# Swapping side chains on a nanobody against a carrier domain-containing protein

The starting design is a nanobody that meets a largely helical, acid-rich patch on its target, a carrier domain-containing protein, using all three CDR loops and part of its framework.

Target: MTSKSARFEEILTIIQNIIADMTGNEIEDVDPQYNLEDDLGITEIDFKRILKTINSYFNIELNHKEISEEIETVTELTILVQDESELG

Starting nanobody: QVQLQESGGGLVQAGGSLRLSCAASGSVSSNGWTTWYRQAPGKQREWVATMRSTGSAYYASSVEGRFTLSRDNAKNTVYLQMNSLKPEDTAVYYCNLLWKGTRYWGQGTQVTVSS

Predicted structure:
């Protein structure tokens, strides 16, 4: 049985891998509480690329313009991805 | 001038319950993203739970099933109900609110769970 918390952890790991790949970091260095821009140095261009990879992986349609003002951290991005993937 | 105020911390025996409050004031609304973090002495700050603006709630695996977020819009307040408390839950709990692109922090409230 996959709990909501277990699914969150699965998605978080996938997102950490995507971010680590994009930024040249180790997955362990992508702290869930880190700010995407301030702590990880993710630019708007990087964020668009990360979202493309996420959308493709999860078969969803997150748009950077709509979410850039709603979220700032790795955890917050993970929550959006989980919600969008569960709504279809 | 105070924009977020935590309250409800205290000393409780293991197995007990506490309800923390995160009250927003002024032009700041609790309808943003509300996150609880905690930090024990000598440890890194840890994510506890987040409520989205939609009301959807997410929890760290260490607290899922024991902690529950809720929101009272009339009081502009988000609550963290903490049940079945363990000594490992001992920490200063911080409320964080992301509202209209700005992140607000409370001052923290101490929760101490004795064995």
């Amino acid at each position: 049985m996959t709990s909501k918390s277990a699914r969150f952890e699965e998605i978080l790991t996938i997102i950490q891998n995507i971010i680590a790949d994009m930024t040249g970091n180790e997955i362990e260095d992508v702290d869930p509480q880190y700010n995407l821009e301030d702590d990880l140095g993710i630019t708007e261009i990087d964020f668009k690329r990360i979202l493309k990879t996420i959308n493709s992986y999860f078969n969803i349609e997150l748009n950077h313009k709509e979410i850039s003002e709603e979220i700032e951290t790795v955890t917050e991005l993970t929550i959006l991805v989980q919600d969008e993937s569960e709504l279809g | 001038q105070v924009q977020l105020q935590e309250s409800g911390g205290g000393l409780v025996q293991a197995g007990g319950s506490l309800r923390l409050s995160c009250a927003a004031s002024g032009s700041v609304s609790s309808n943003g993203w509300t996150t609880w973090y905690r930090q024990a002495p000598g440890k890194q700050r840890e994510w506890v739970a987040t409520m989205r603006s939609t009301g959807s709630a997410y929890y760290a695996s260490s607290v899922e099933g024991r902690f529950t977020l809720s929101r009272d819009n009339a009081k502009n307040t988000v609550y963290l109900q903490m049940n079945s408390l363990k000594p490992e839950d001992t920490a200063v709990y911080y409320c964080n609110l992301l509202w209209k692109g700005t992140r607000y922090w409370g001052q923290g409230t101490q929760v101490t769970v004795s064995s």

Residues are numbered sequentially along each chain, without an antibody numbering scheme. Every structure and outcome here is a prediction, and none comes from measurement.

The binder's W33 rests on target I71, E76, I79 and L80, while its W47 lies against target F8 and T75. CDR2 reaches target K4 and D83, and CDR3 meets the loop around target E72. Each design is compared with the working design, the best one so far.

## T54S and A57P

In CDR2, T54 has no steady contact, while A57 makes a backbone hydrogen bond to target K4. With both swaps, the binder is predicted to end up binding worse. No reliable pose emerges. Proline may distort the bonding backbone, though the two swaps can't be judged separately.

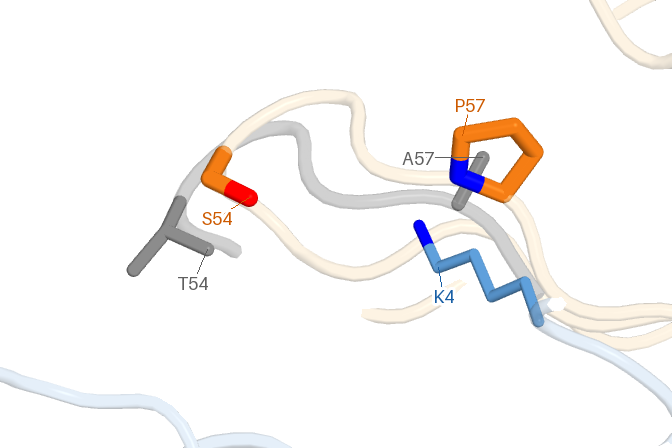
A57P and T54S with target K4, showing old side chains in gray, new ones in orange and target residues in blue. The close-ups each come from a single predicted structure, whose polar contacts are dashed; only those that persist from model to model count as bonds in the text.

## L98P and R103Q

In CDR3, L98 touches target I71 and E72, and R103 forms salt bridges with target E72 and E76. This pair gives a weaker predicted hit than the working design. Its placement is uncertain, and either the lost charge or a proline-kinked loop could be responsible.

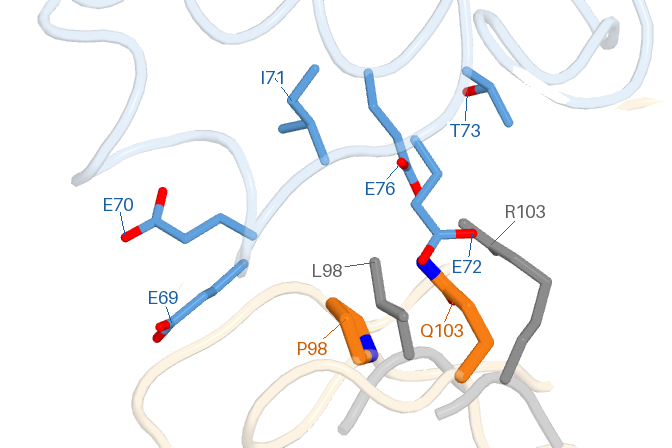
L98P and R103Q beside target I71, E72 and E76.

## R103Y

Here the arginine bridging target E72 and E76 changes alone. When R103Y is modeled, the complex is strongly destabilized. Tyrosine offers no positive charge to those glutamates, which likely explains why no convincing pose remains.

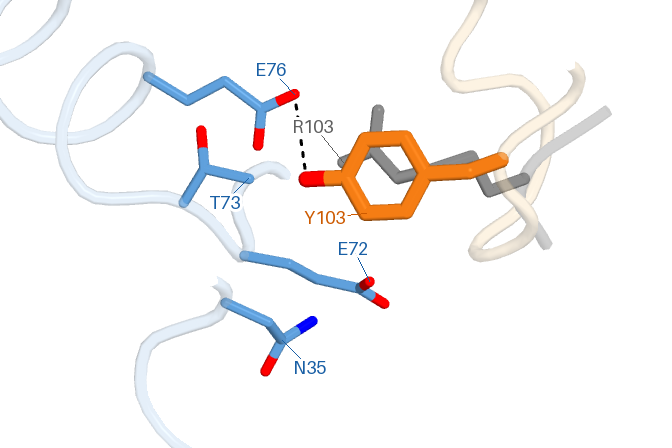
R103Y with target E72, T73 and E76.

## R52Y

CDR2's R52 lies against target I79 and D83, forming a salt bridge with the latter. As for R52Y, the binder ends up binding far worse in the prediction. There is no dependable pose to inspect, but a rigid, bulky ring may fit poorly against this helix.

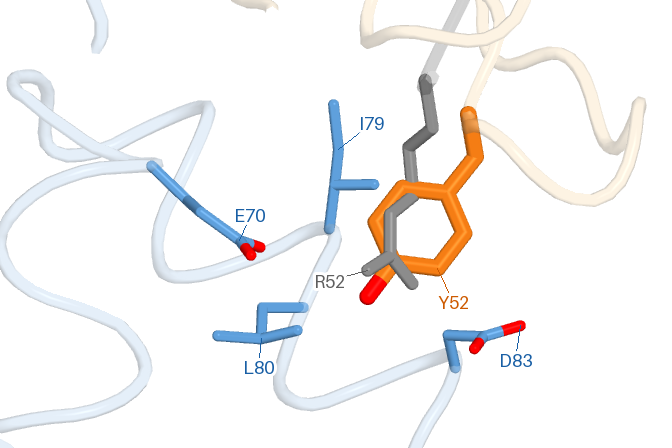
R52Y near target I79, L80 and D83.

## T35M

T35, in CDR1, only grazes target E76. The binder with T35M is a weaker predicted hit than the working design. It has no well-defined placement, perhaps because methionine needs more room than this spot offers.

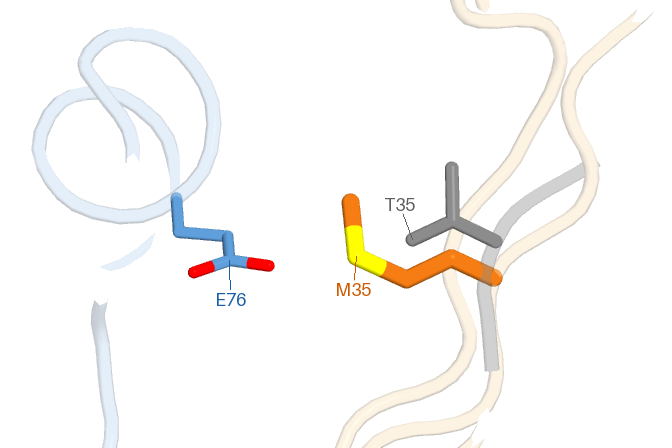
T35M next to target E76.

## L98I and R103I

These swaps replace the leucine against target I71 and E72 and the arginine paired with target E72 and E76. Modeling them destabilizes the complex. The pose is unresolved. Isoleucine can't form salt bridges, though its branching at position 98 could also matter.

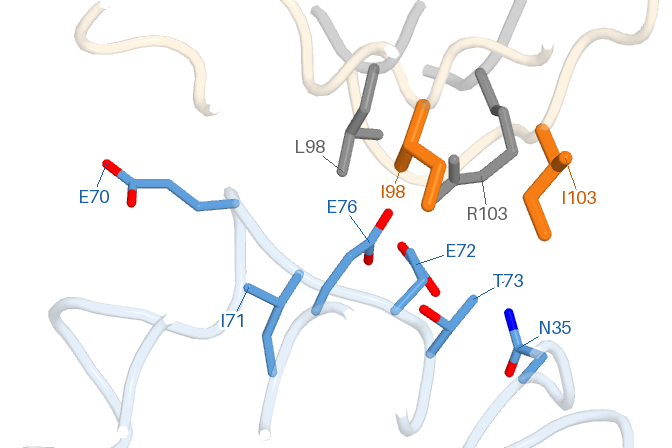
L98I and R103I with target I71, E72 and E76.

## Y58D

CDR2's Y58 nestles among target K4, I79, Q82 and D83, and hydrogen-bonds to D83. With aspartate there, predicted binding ends up much worse. No trustworthy pose is found. The swap removes a broad ring and probably sets a negative charge against the target's own aspartate.

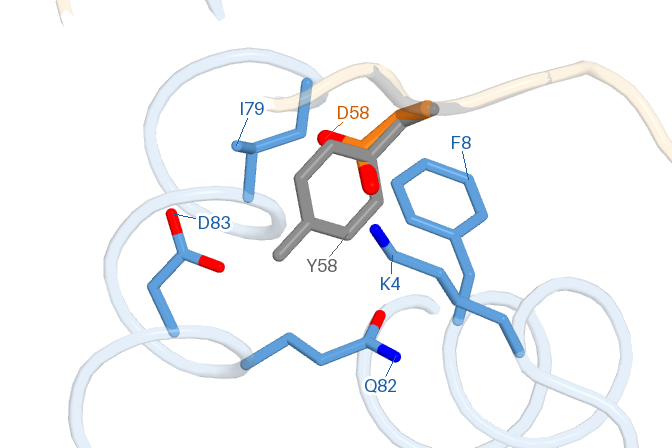
Y58D laid onto the earlier design's pose, with target K4, I79, Q82 and D83.

## Y58N and R103E

This design changes both the ring beside target I79 and D83 and the arginine bridging target E72 and E76. It is a far weaker predicted hit, with no settled pose. Asparagine covers less surface and glutamate should repel the target's acids, so either could contribute.

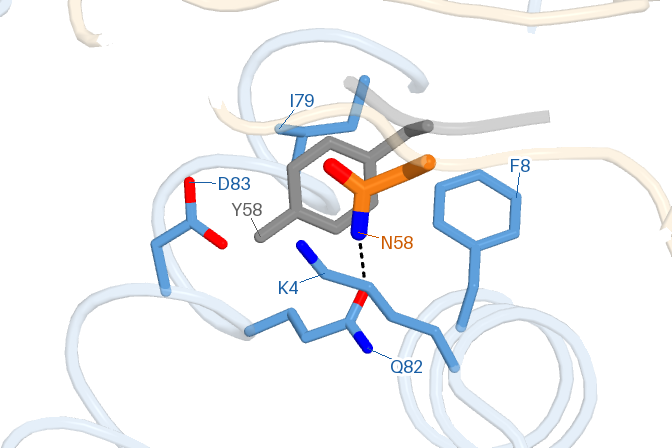
Y58N among target K4, I79, Q82 and D83.

## T50F and Y58W

The binder's T50 and Y58 both touch target I79, and Y58 also bonds to target D83. When both are enlarged, the modeled complex is destabilized. Its geometry is uncertain, but two bigger side chains may crowd the same stretch of helix.

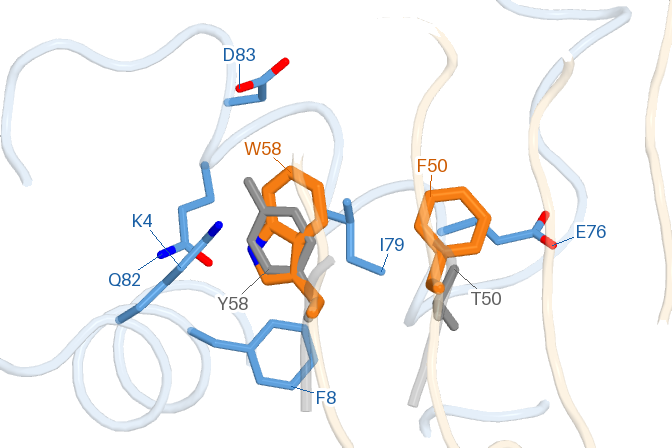
T50F and Y58W around target F8, I79 and D83.

## Y58L

Leucine replaces the tyrosine that spans target K4, I79, Q82 and D83. The binder ends up with much worse predicted binding and no credible pose. Hydrophobicity alone seems insufficient, since leucine has neither a flat face nor a hydrogen-bonding group.

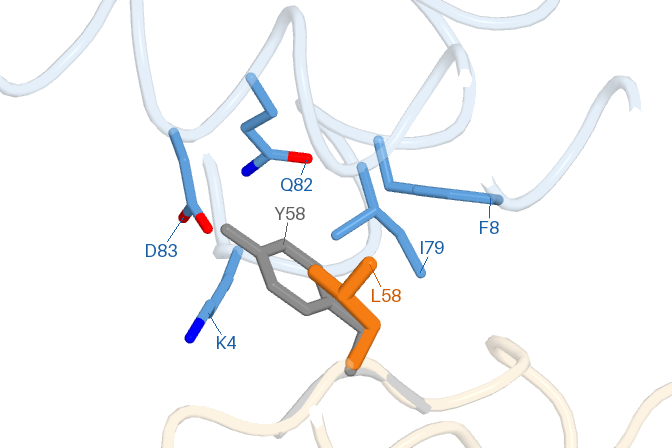
Y58L laid onto the earlier design's pose, with target K4, I79, Q82 and D83.

## T35R

The threonine at the edge of target E76 becomes arginine. This binder is a far weaker predicted hit than the working design, and can't be placed reliably. A charge pair looks plausible, but as with methionine, the longer side chain may not fit.

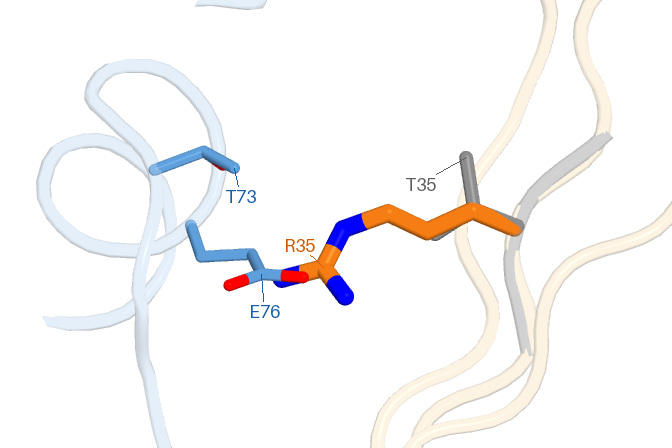
T35R laid onto the earlier design's pose, with target T73 and E76.

## Y58E

Glutamate takes the place of the ring that touches target I79 and bonds to target D83. Modeling Y58E sharply destabilizes the complex and leaves the pose in doubt. Like aspartate, it probably combines lost packing with charge repulsion.

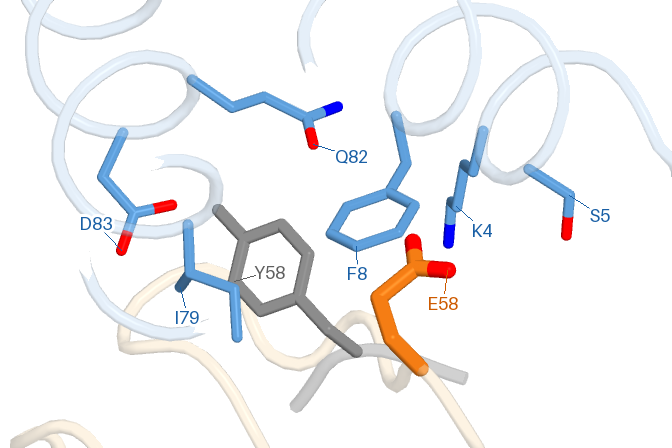
Y58E near target K4, I79, Q82 and D83.

## A57I

A57 contacts target K4 through a backbone hydrogen bond. As for A57I, the binder is predicted to bind better, and this becomes the working design.

The bond to K4 persists, and the neighbors shift. Binder S56 gains a hydrogen bond to target D83, and binder Y58 gains one to D83's backbone. Binder R52 picks up packing against target L80 and loses it against D83, though their salt bridge stays. Isoleucine adds no contact itself, so it may help by favoring the extended backbone that β-branched residues prefer.

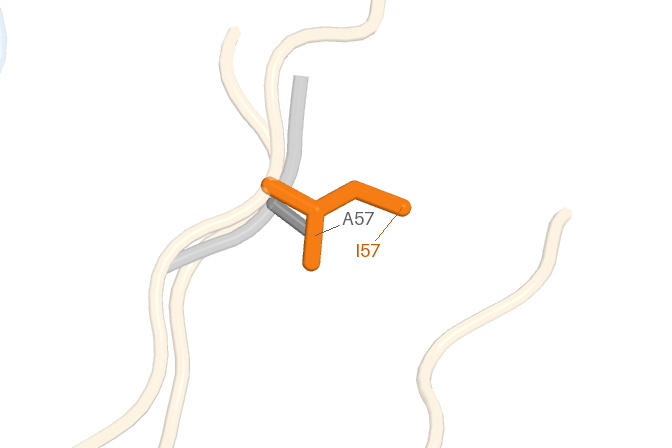
A57I, with no target residue close enough to be drawn.

## R52S and W99H

R52 now touches target L80 and pairs with target D83, while CDR3's W99 has no steady contact. The binder with both swaps is a stronger predicted hit, so they join A57I in the working design.

S52 only brushes target I79 and D83, H99 makes no steady contact, and binder S61 gains a hydrogen bond to target E9. The salt bridge is evidently dispensable here. A small residue may give CDR2 room that tyrosine didn't, but the contacts don't clearly explain the gain, and neither swap can take sole credit.

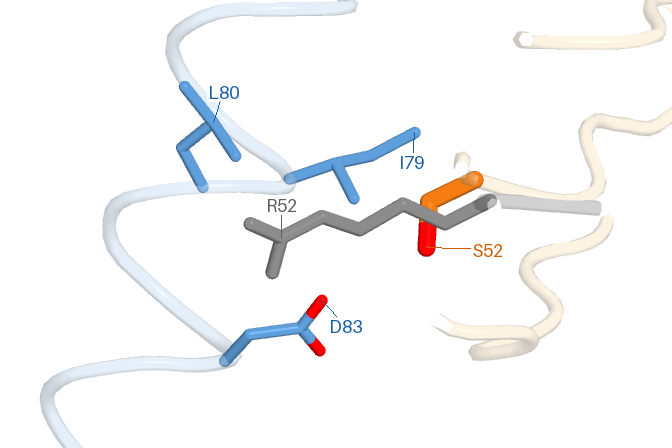
R52S with target I79, L80 and D83.

## W33M

CDR1's W33 covers target I71, E76, I79 and L80. When W33M is modeled, the complex is greatly destabilized. No firm pose survives, probably because a slender, flexible methionine can't cover this mostly hydrophobic patch as tryptophan does.

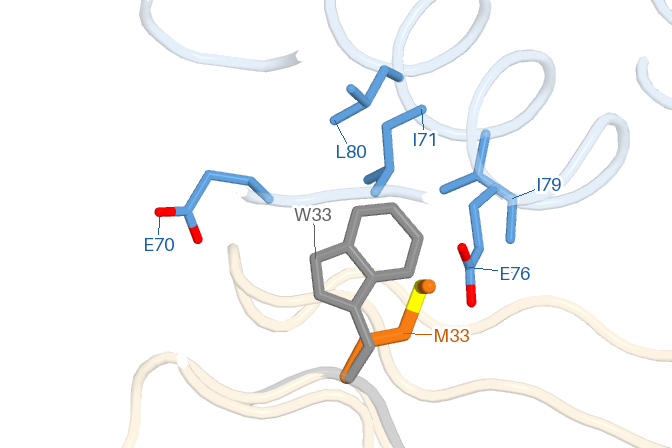
W33M laid onto the earlier design's pose, with target I71, E76, I79 and L80.

## V28I and W33M

V28 in CDR1 has no steady contact, and W33 still sits on the patch around target I79. With both swapped, the binder ends up binding far worse in the model, again without a clear pose. W33M alone is similarly costly, so V28I offers no apparent rescue.

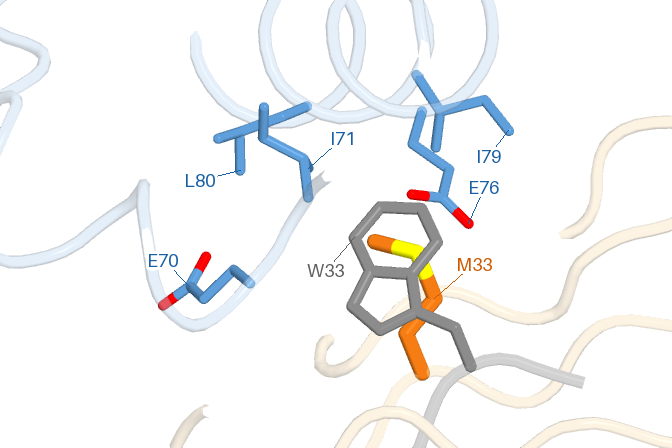
W33M facing target I71, E76, I79 and L80.

## Y58H

In the working design, Y58 touches target K4, F8, I79, Q82 and D83, and hydrogen-bonds to D83. The binder with Y58H is a stronger predicted hit, and the swap is kept.

H58 still lies against K4, I79 and Q82 and bonds to D83, but no longer packs against F8 or D83. A compact ring that can donate a hydrogen bond seems to suit this spot. The contacts don't show why it beats tyrosine.

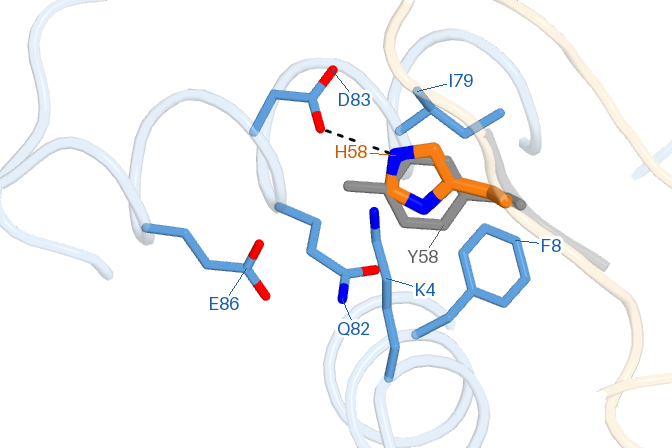
Y58H among target K4, F8, I79, Q82 and D83.

## The final design

The best design carries R52S, A57I, Y58H and W99H. It is predicted to bind far better than the start, with a confidently modeled interface in which binder W33 and S53 also hydrogen-bond to target E70.

Final nanobody: QVQLQESGGGLVQAGGSLRLSCAASGSVSSNGWTTWYRQAPGKQREWVATMSSTGSIHYASSVEGRFTLSRDNAKNTVYLQMNSLKPEDTAVYYCNLLHKGTRYWGQGTQVTVSS

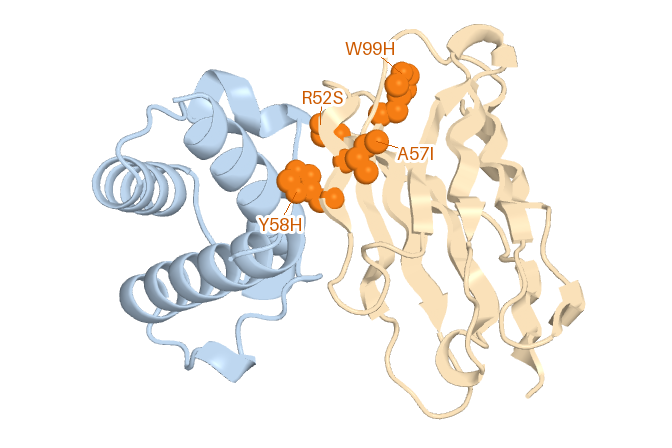
The whole final complex, with the target in pale blue, the binder in pale orange and side chains that differ from the start as orange spheres.

## What this target wants

The predictions favor tryptophan at binder position 33, covering target I71, I79 and L80, and arginine at 103, pairing with target E72 and E76. At 58 they favor a modest ring that can hydrogen-bond to target D83, with histidine ahead of tyrosine.

Isoleucine suits binder position 57, whose backbone bonds to target K4. Serine is accommodated at 52, though it was only tried alongside W99H. Binder W47, T50 and L98 supply further packing, and framework Y37, R45 and E64 reach target Q33 and S5, but none of these was tested alone.

The predictions argue against long side chains at binder position 35, tyrosine at 52, acids or leucine at 58, methionine at 33 and giving up the charge at 103. Both designs that introduced a proline also fared worse, although each carried a second swap.